# Mutating a minibinder against a HIT domain-containing protein

The binder covers a surface of loops and helical segments on its target, a HIT domain-containing protein, where aromatic rings and prolines lie among charged side chains.

Target sequence: MDEWRSDRIGSALRGENPTVMARLPGAFAVIGDVQWLPGYCVLLVDREGVGSLTDLEPDERLQYLASMATLGGAVESACRTTDGGFRRLNFEILGNTDEFLHAHVWPRYDWEPAERVTKPVWLYPAEFWTLPSLRLGPQHDRLRSMITTELVRRGAAAVSH

Starting binder, 63 residues: MTKEEILAKFEDLEAQLKEAMDSGDQSGTNRTRLERAFLAAEVKKTYSPGLTKEEYERVKKYL

Predicted complex (target, then binder):
Amino acid sequence: MDEWRSDRIGSALRGENPTVMARLPGAFAVIGDVQWLPGYCVLLVDREGVGSLTDLEPDERLQYLASMATLGGAVESACRTTDGGFRRLNFEILGNTDEFLHAHVWPRYDWEPAERVTKPVWLYPAEFWTLPSLRLGPQHDRLRSMITTELVRRGAAAVSH
Amino acid sequence: MTKEEILAKFEDLEAQLKEAMDSGDQSGTNRTRLERAFLAAEVKKTYSPGLTKEEYERVKKYL
């Protein structure tokens, strides 16, 4: 059941990744595995063998960045609608641990602790990635659906599960 | 914080969470869940080996 966690791009290509919300040019928009910052999403590149943004041809990397911006717009719209504490997005293209091209889209909120709200998300406790209570679950379905609706409004192709 | 203080804090956060959810306060709900997550992370890292079986069962659902 969790085979997609170790094969995120391959499972997305096969329609077997349950976190894919929609397809965008050059990319899959997926809901994040953890939701302590509600609305956390990831943009996966849509092919194997791409480790970083600069592995793409110039036109393709611009396309990926445009898709990242589209995902950001959808996430911001949905999060502002559901939570008046919405502050801004953080966008991160790292790839140090999972070495395929992916972008993190982190909603940030004014209700985050003061010592953290001005810092990168990666300074949150590492335990947050594994705490069961923070995992994506049915309680996040409404926000996921709202983000998907905004993606479709912005030209994405929704993926049903 | 002592074990007793941690357990009491979980109960307080659950009450706060219920109130925020019942009133439709989404920001309060999300903030309280995050506070609970910090407490759970602290327990998992620092106190899990020191908890009695009863104490562990009271907080297991957050860990």

All structures and binding outcomes here are computed, not measured. Each design adds one mutation to the template, the best binder so far.

## K44Q

Problem: Binder Lys44, in helix 2, grazes target Thr130 and Leu131. How does glutamine compare?

Solution: It comes out behind in the prediction. Gln44 rests against target Glu127 and Leu131, but binder Ala40 loses its contact with Leu131, which may outweigh the gains.

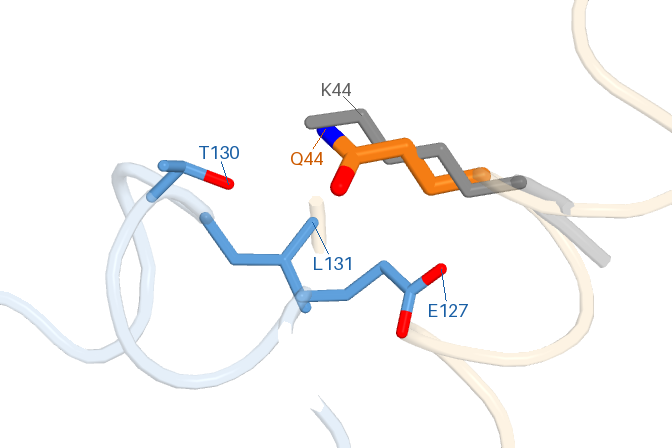
K44Q, with the old side chain gray, the new one orange, and target Glu127, Thr130 and Leu131 blue. In every panel, a dashed line is a polar contact in that particular model; the discussion ignores those that don't recur across predictions.

## Q26Y

Problem: Binder Gln26, in helix 2, lies against target Thr82. What does tyrosine do here?

Solution: Predicted affinity decreases. Tyr26 finds no lasting partner, and binder Ser27 loses its hydrogen bonds to target Asp83 and the Gly85 backbone. The ring probably unsettles this polar edge.

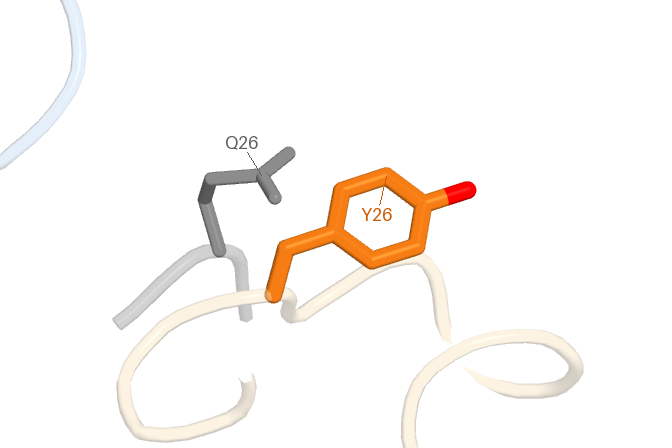
Q26Y, with the old binder laid onto the new pose and no target residue close enough to draw.

## L34M

Problem: Binder Leu34, in helix 2, nestles among target Trp36, Trp111, Tyr124 and Phe128. How does methionine fare?

Solution: The prediction is about level. Met34 meets the same rings, suggesting that another flexible hydrophobic side chain suits them. The template keeps leucine.

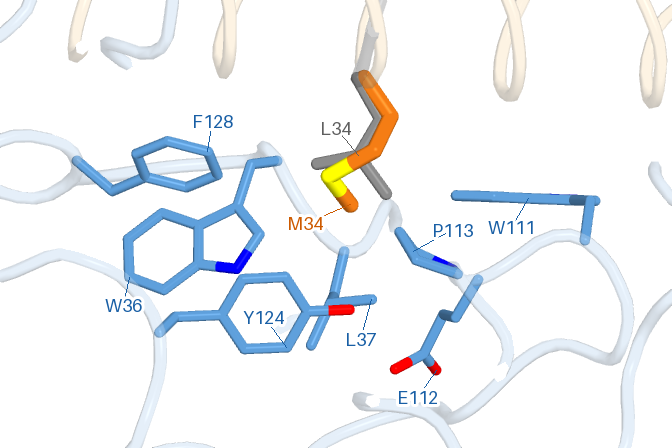
L34M among target residues including Trp36, Trp111, Tyr124 and Phe128.

## A15Q

Problem: Binder Ala15, in helix 1, has no consistent target contact. What happens with glutamine?

Solution: Predicted affinity hardly moves, presumably because Gln15 also stays clear of the target. Alanine remains.

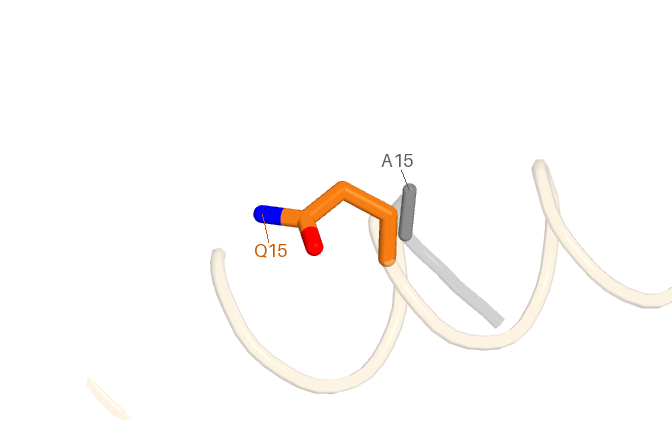
A15Q, with no target residue near enough to show.

## L63M

Problem: Binder Leu63, in the terminal loop, brushes target Leu131 and Pro132. What does methionine change?

Solution: This design is less likely to bind, by the model. Met63 only skims target Thr130, Leu131 and Pro132, while binder Ala40 loses contact with Leu131. These small shifts leave the cause unclear.

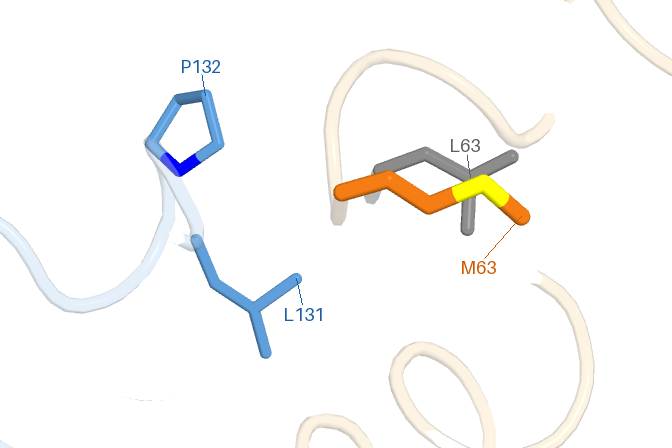
L63M beside target Leu131 and Pro132.

## N30L

Problem: Binder Asn30, in helix 2, touches target Pro38 and Trp111 and hydrogen-bonds to Asp83. How does leucine compare?

Solution: It comes out far behind in the prediction. Leu30 keeps only Trp111, and binder Ser27 loses its bonds to target Asp83 and Gly85. Disruption of this wider polar network is the likely cost.

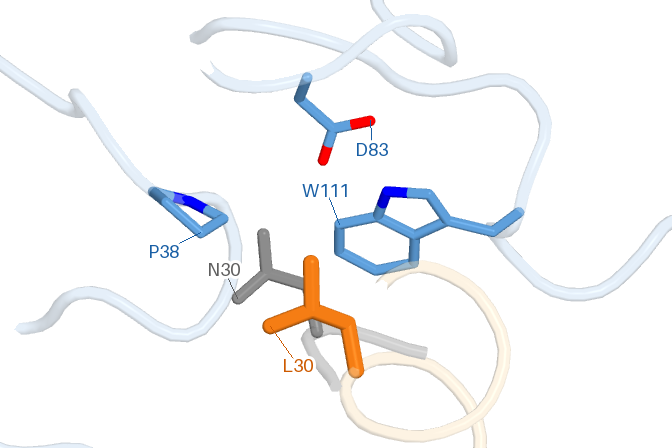
N30L with target Pro38, Asp83 and Trp111.

## A41S

Problem: Binder Ala41, in helix 2, sits against target Phe128. What follows from a mutation to serine?

Solution: The model sees little difference, so alanine stays. Ser41 touches and hydrogen-bonds to target Glu127, perhaps offsetting lost packing on Phe128 and between binder Ala40 and target Leu131.

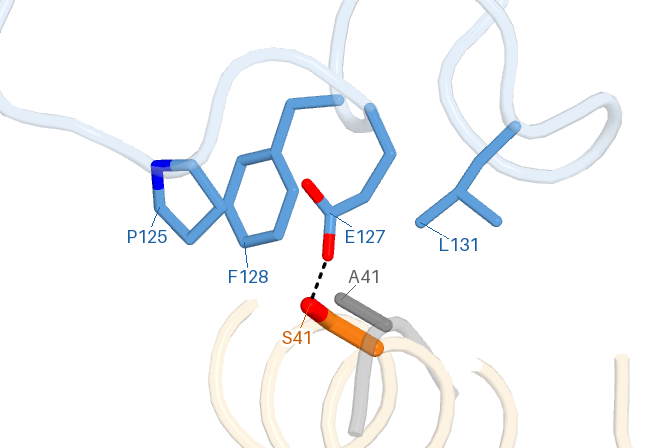
A41S near target Pro125, Glu127, Phe128 and Leu131.

## L34R

Problem: Binder Leu34 contacts the target's aromatic cluster of Trp36, Trp111, Tyr124 and Phe128. What happens with arginine?

Solution: Predicted affinity decreases sharply, and the binder cannot be placed reliably. Burying a charge among these rings probably costs too much in lost hydration.

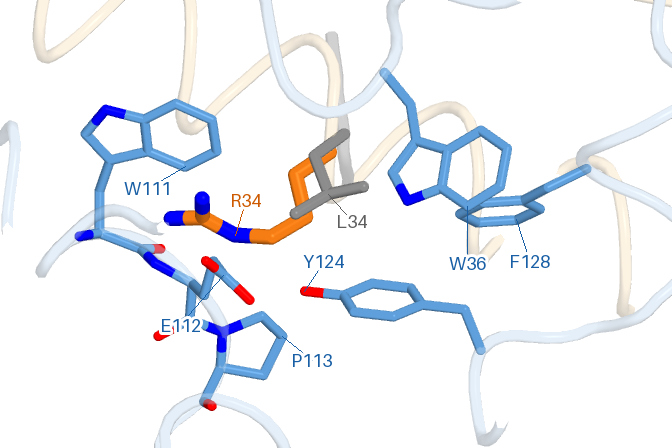
L34R laid onto the template's pose, with target residues including Trp36, Trp111, Tyr124 and Phe128.

## K44R

Problem: Binder Lys44 lightly touches target Thr130 and Leu131. How does arginine, also positive, fare?

Solution: The two are about even in the prediction, and the template is unchanged. Arg44 hydrogen-bonds to the side chain and backbone of target Thr130 and leans on Leu131. Competition from water may limit the value of these bonds.

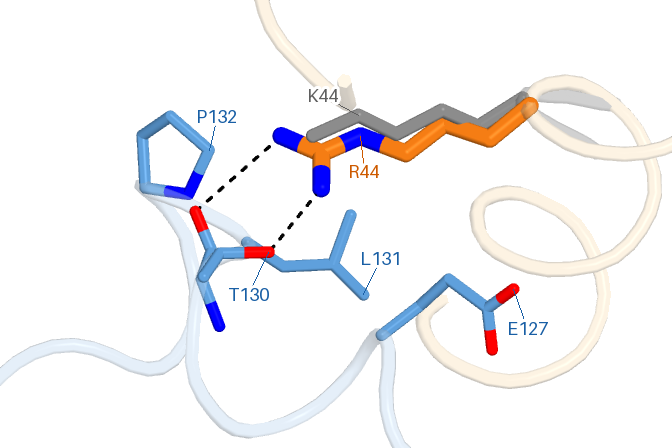
K44R alongside target Glu127, Thr130, Leu131 and Pro132.

## A37G

Problem: Binder Ala37, in helix 2, presses against target Phe128 and Leu134. What does removing its methyl group do?

Solution: Predicted affinity increases, and A37G joins the template. Gly37 only grazes target Phe128, Leu131 and Leu134, while binder Arg33 now reaches target Gln139. Glycine usually destabilizes helices, but here it may let the helix settle closer.

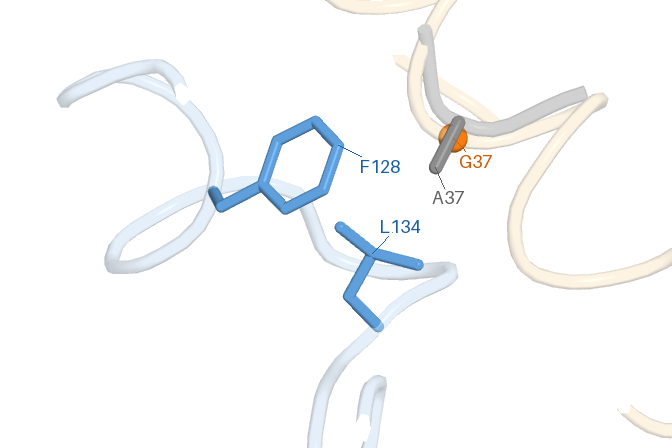
A37G facing target Phe128 and Leu134.

## L34K

Problem: Binder Leu34 still occupies the target's aromatic cluster. How does lysine compare?

Solution: By the model, this design is far less likely to bind, and no dependable pose emerges. As with arginine, the likely problem is a charge in a site that accommodates nonpolar leucine or methionine.

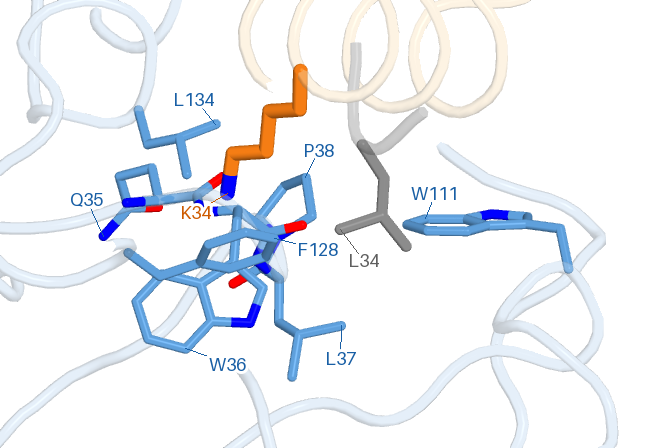
L34K laid onto the template's pose, with target residues including Trp36, Trp111 and Phe128.

## K44V

Problem: Binder Lys44 makes glancing contact with target Thr130 and Leu131. What does valine change?

Solution: It comes out ahead in the prediction, and K44V is carried forward. Val44 merely brushes target Glu127 and Leu131, but binder Lys45 now packs against Glu127, and the binder's Leu63 backbone hydrogen-bonds to target Ser133. A short nonpolar side chain may let other residues seat better than lysine, arginine or glutamine does.

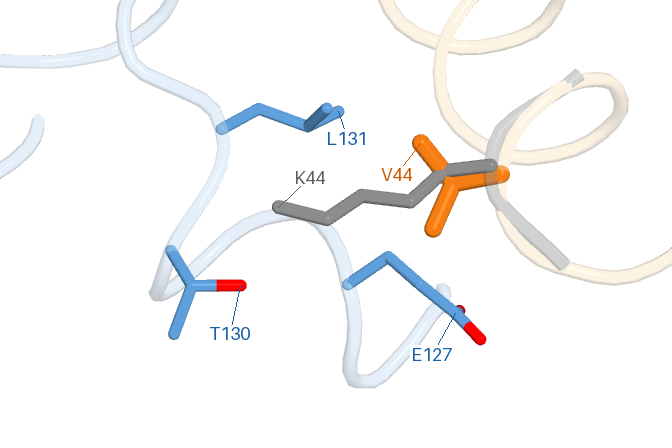
K44V near target Glu127, Thr130 and Leu131.

## R33K

Problem: Binder Arg33, in helix 2, rests on target Gln139. What happens with lysine?

Solution: Predicted affinity holds roughly steady, and arginine stays. Lys33 gives up Gln139 and just skims target Leu134, so the Gln139 contact appears dispensable.

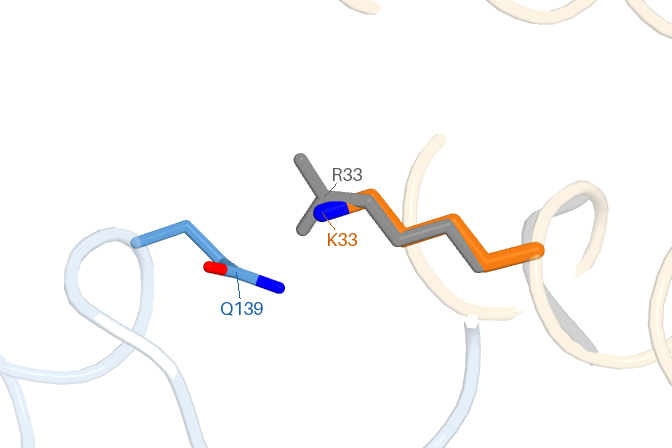
R33K beside target Gln139.

## R33S

Problem: Binder Arg33, which contacts target Gln139, becomes serine. How does the design fare?

Solution: It falls behind in the prediction. Ser33 grazes target Leu134 as lysine does, so contacts alone do not explain the difference. Length or positive charge may matter.

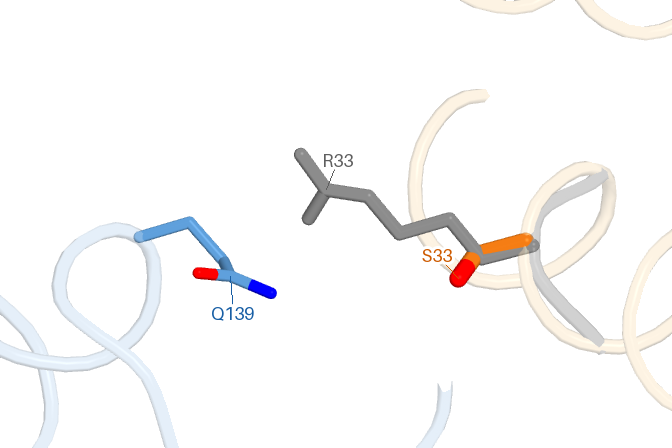
R33S beside target Gln139.

## F38I

Problem: Binder Phe38, in helix 2, lies against target Pro113, Arg116, Tyr124, Pro125 and Phe128. What does isoleucine do here?

Solution: Binding becomes less likely, by the model. Ile38 retains only Phe128. Although hydrophobic, its branched side chain apparently cannot span the surface that the flat ring covers.

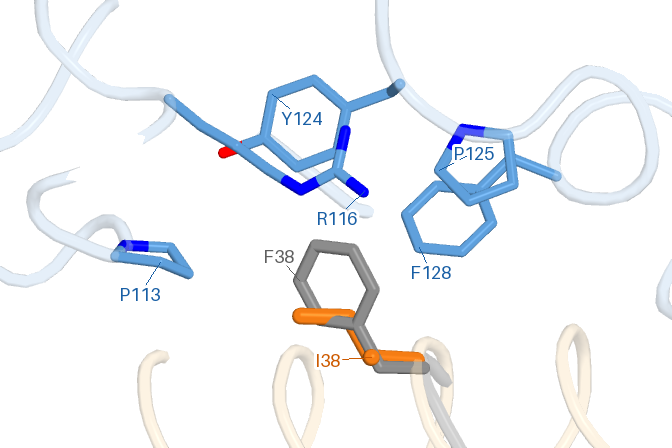
F38I with target Pro113, Arg116, Tyr124, Pro125 and Phe128.

## N30M

Problem: Binder Asn30 meets target Pro38 and Trp111 and bonds to Asp83. How does methionine compare?

Solution: Predicted affinity decreases. Met30 preserves the packing but not the hydrogen bond, and binder Ser27 again loses target Asp83 and Gly85. As with leucine, the combined polar losses seem responsible.

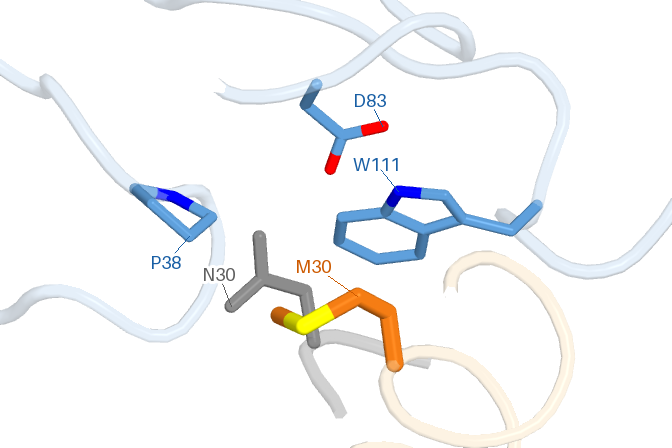
N30M with target Pro38, Asp83 and Trp111.

## G37M

Problem: Binder Gly37 lightly contacts target Phe128, Leu131 and Leu134. What follows from a mutation to methionine?

Solution: The design comes out far behind in the prediction, with no trustworthy placement on the target. Given that glycine outranks alanine, there is probably too little room for a long side chain.

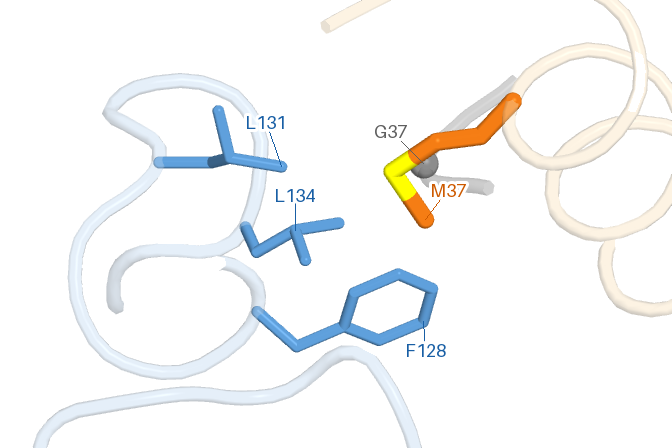
G37M laid onto the template's pose, with target Phe128, Leu131 and Leu134.

## K3I

Problem: Binder Lys3, in helix 1, has no lasting contact with the target. What happens with isoleucine?

Solution: Predicted affinity increases, and K3I enters the template. Ile3 has no steady target partner either, so the contacts do not explain the gain.

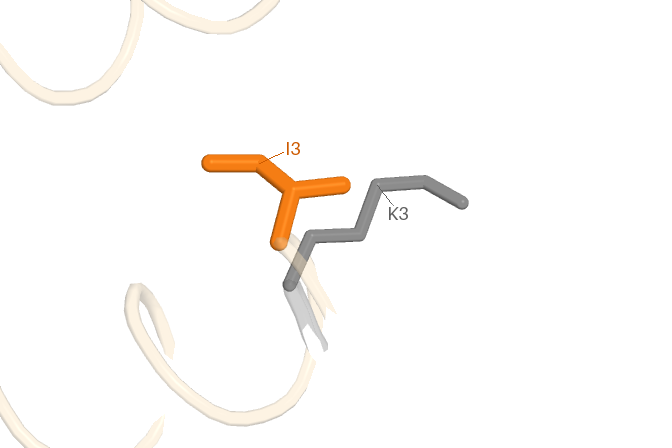
K3I, with no target residue near enough to show.

## N30W

Problem: Binder Asn30 packs against target Pro38 and Trp111 and bonds to Asp83. How does tryptophan fare?

Solution: The prediction is essentially unchanged, and asparagine stays. Trp30 touches target Pro38, Trp111 and now His140, but lacks the Asp83 bond. Binder Ser27 loses target Gly85 yet keeps Asp83, unlike in the leucine and methionine designs. That surviving bond and the added packing may compensate.

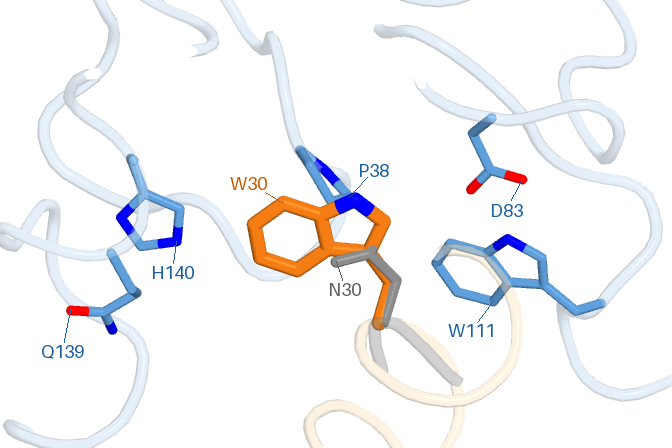
N30W among target Pro38, Asp83, Trp111, Gln139 and His140.

## The final design

The best design carries A37G, K44V and K3I, and comes out far ahead of the start in the prediction.

Final sequence: MTIEEILAKFEDLEAQLKEAMDSGDQSGTNRTRLERGFLAAEVVKTYSPGLTKEEYERVKKYL

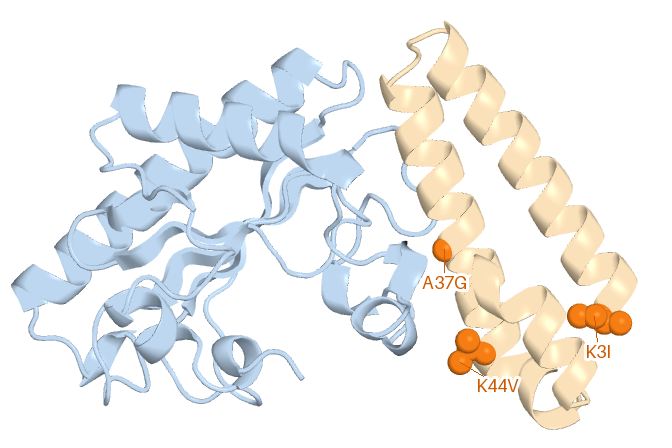
The final complex, with the target pale blue, the binder pale orange and side chains that differ from the start as orange spheres.

## What this target wants from a binder

Binder helix 2 carries most of the interface. At its center, the predictions favor leucine or methionine at 34, against target Trp36, Trp111, Tyr124 and Phe128, and the broad ring of phenylalanine at 38. Position 37 does best with glycine, probably because space is tight.

At the polar edge, they favor binder Gln26, Ser27 and Asn30 against target Thr82, Asp83 and Gly85. Tryptophan is tolerated at 30, where it leaves the bond from Ser27 to Asp83 intact. Elsewhere on the binder, they prefer arginine or lysine at 33, valine at 44 and, for unclear reasons, isoleucine at 3.

The largest predicted penalties come from a positive charge at 34, methionine at 37 and leucine at 30. The predictions also disfavor tyrosine at 26, methionine at 30 or 63, serine at 33, isoleucine at 38 and glutamine at 44.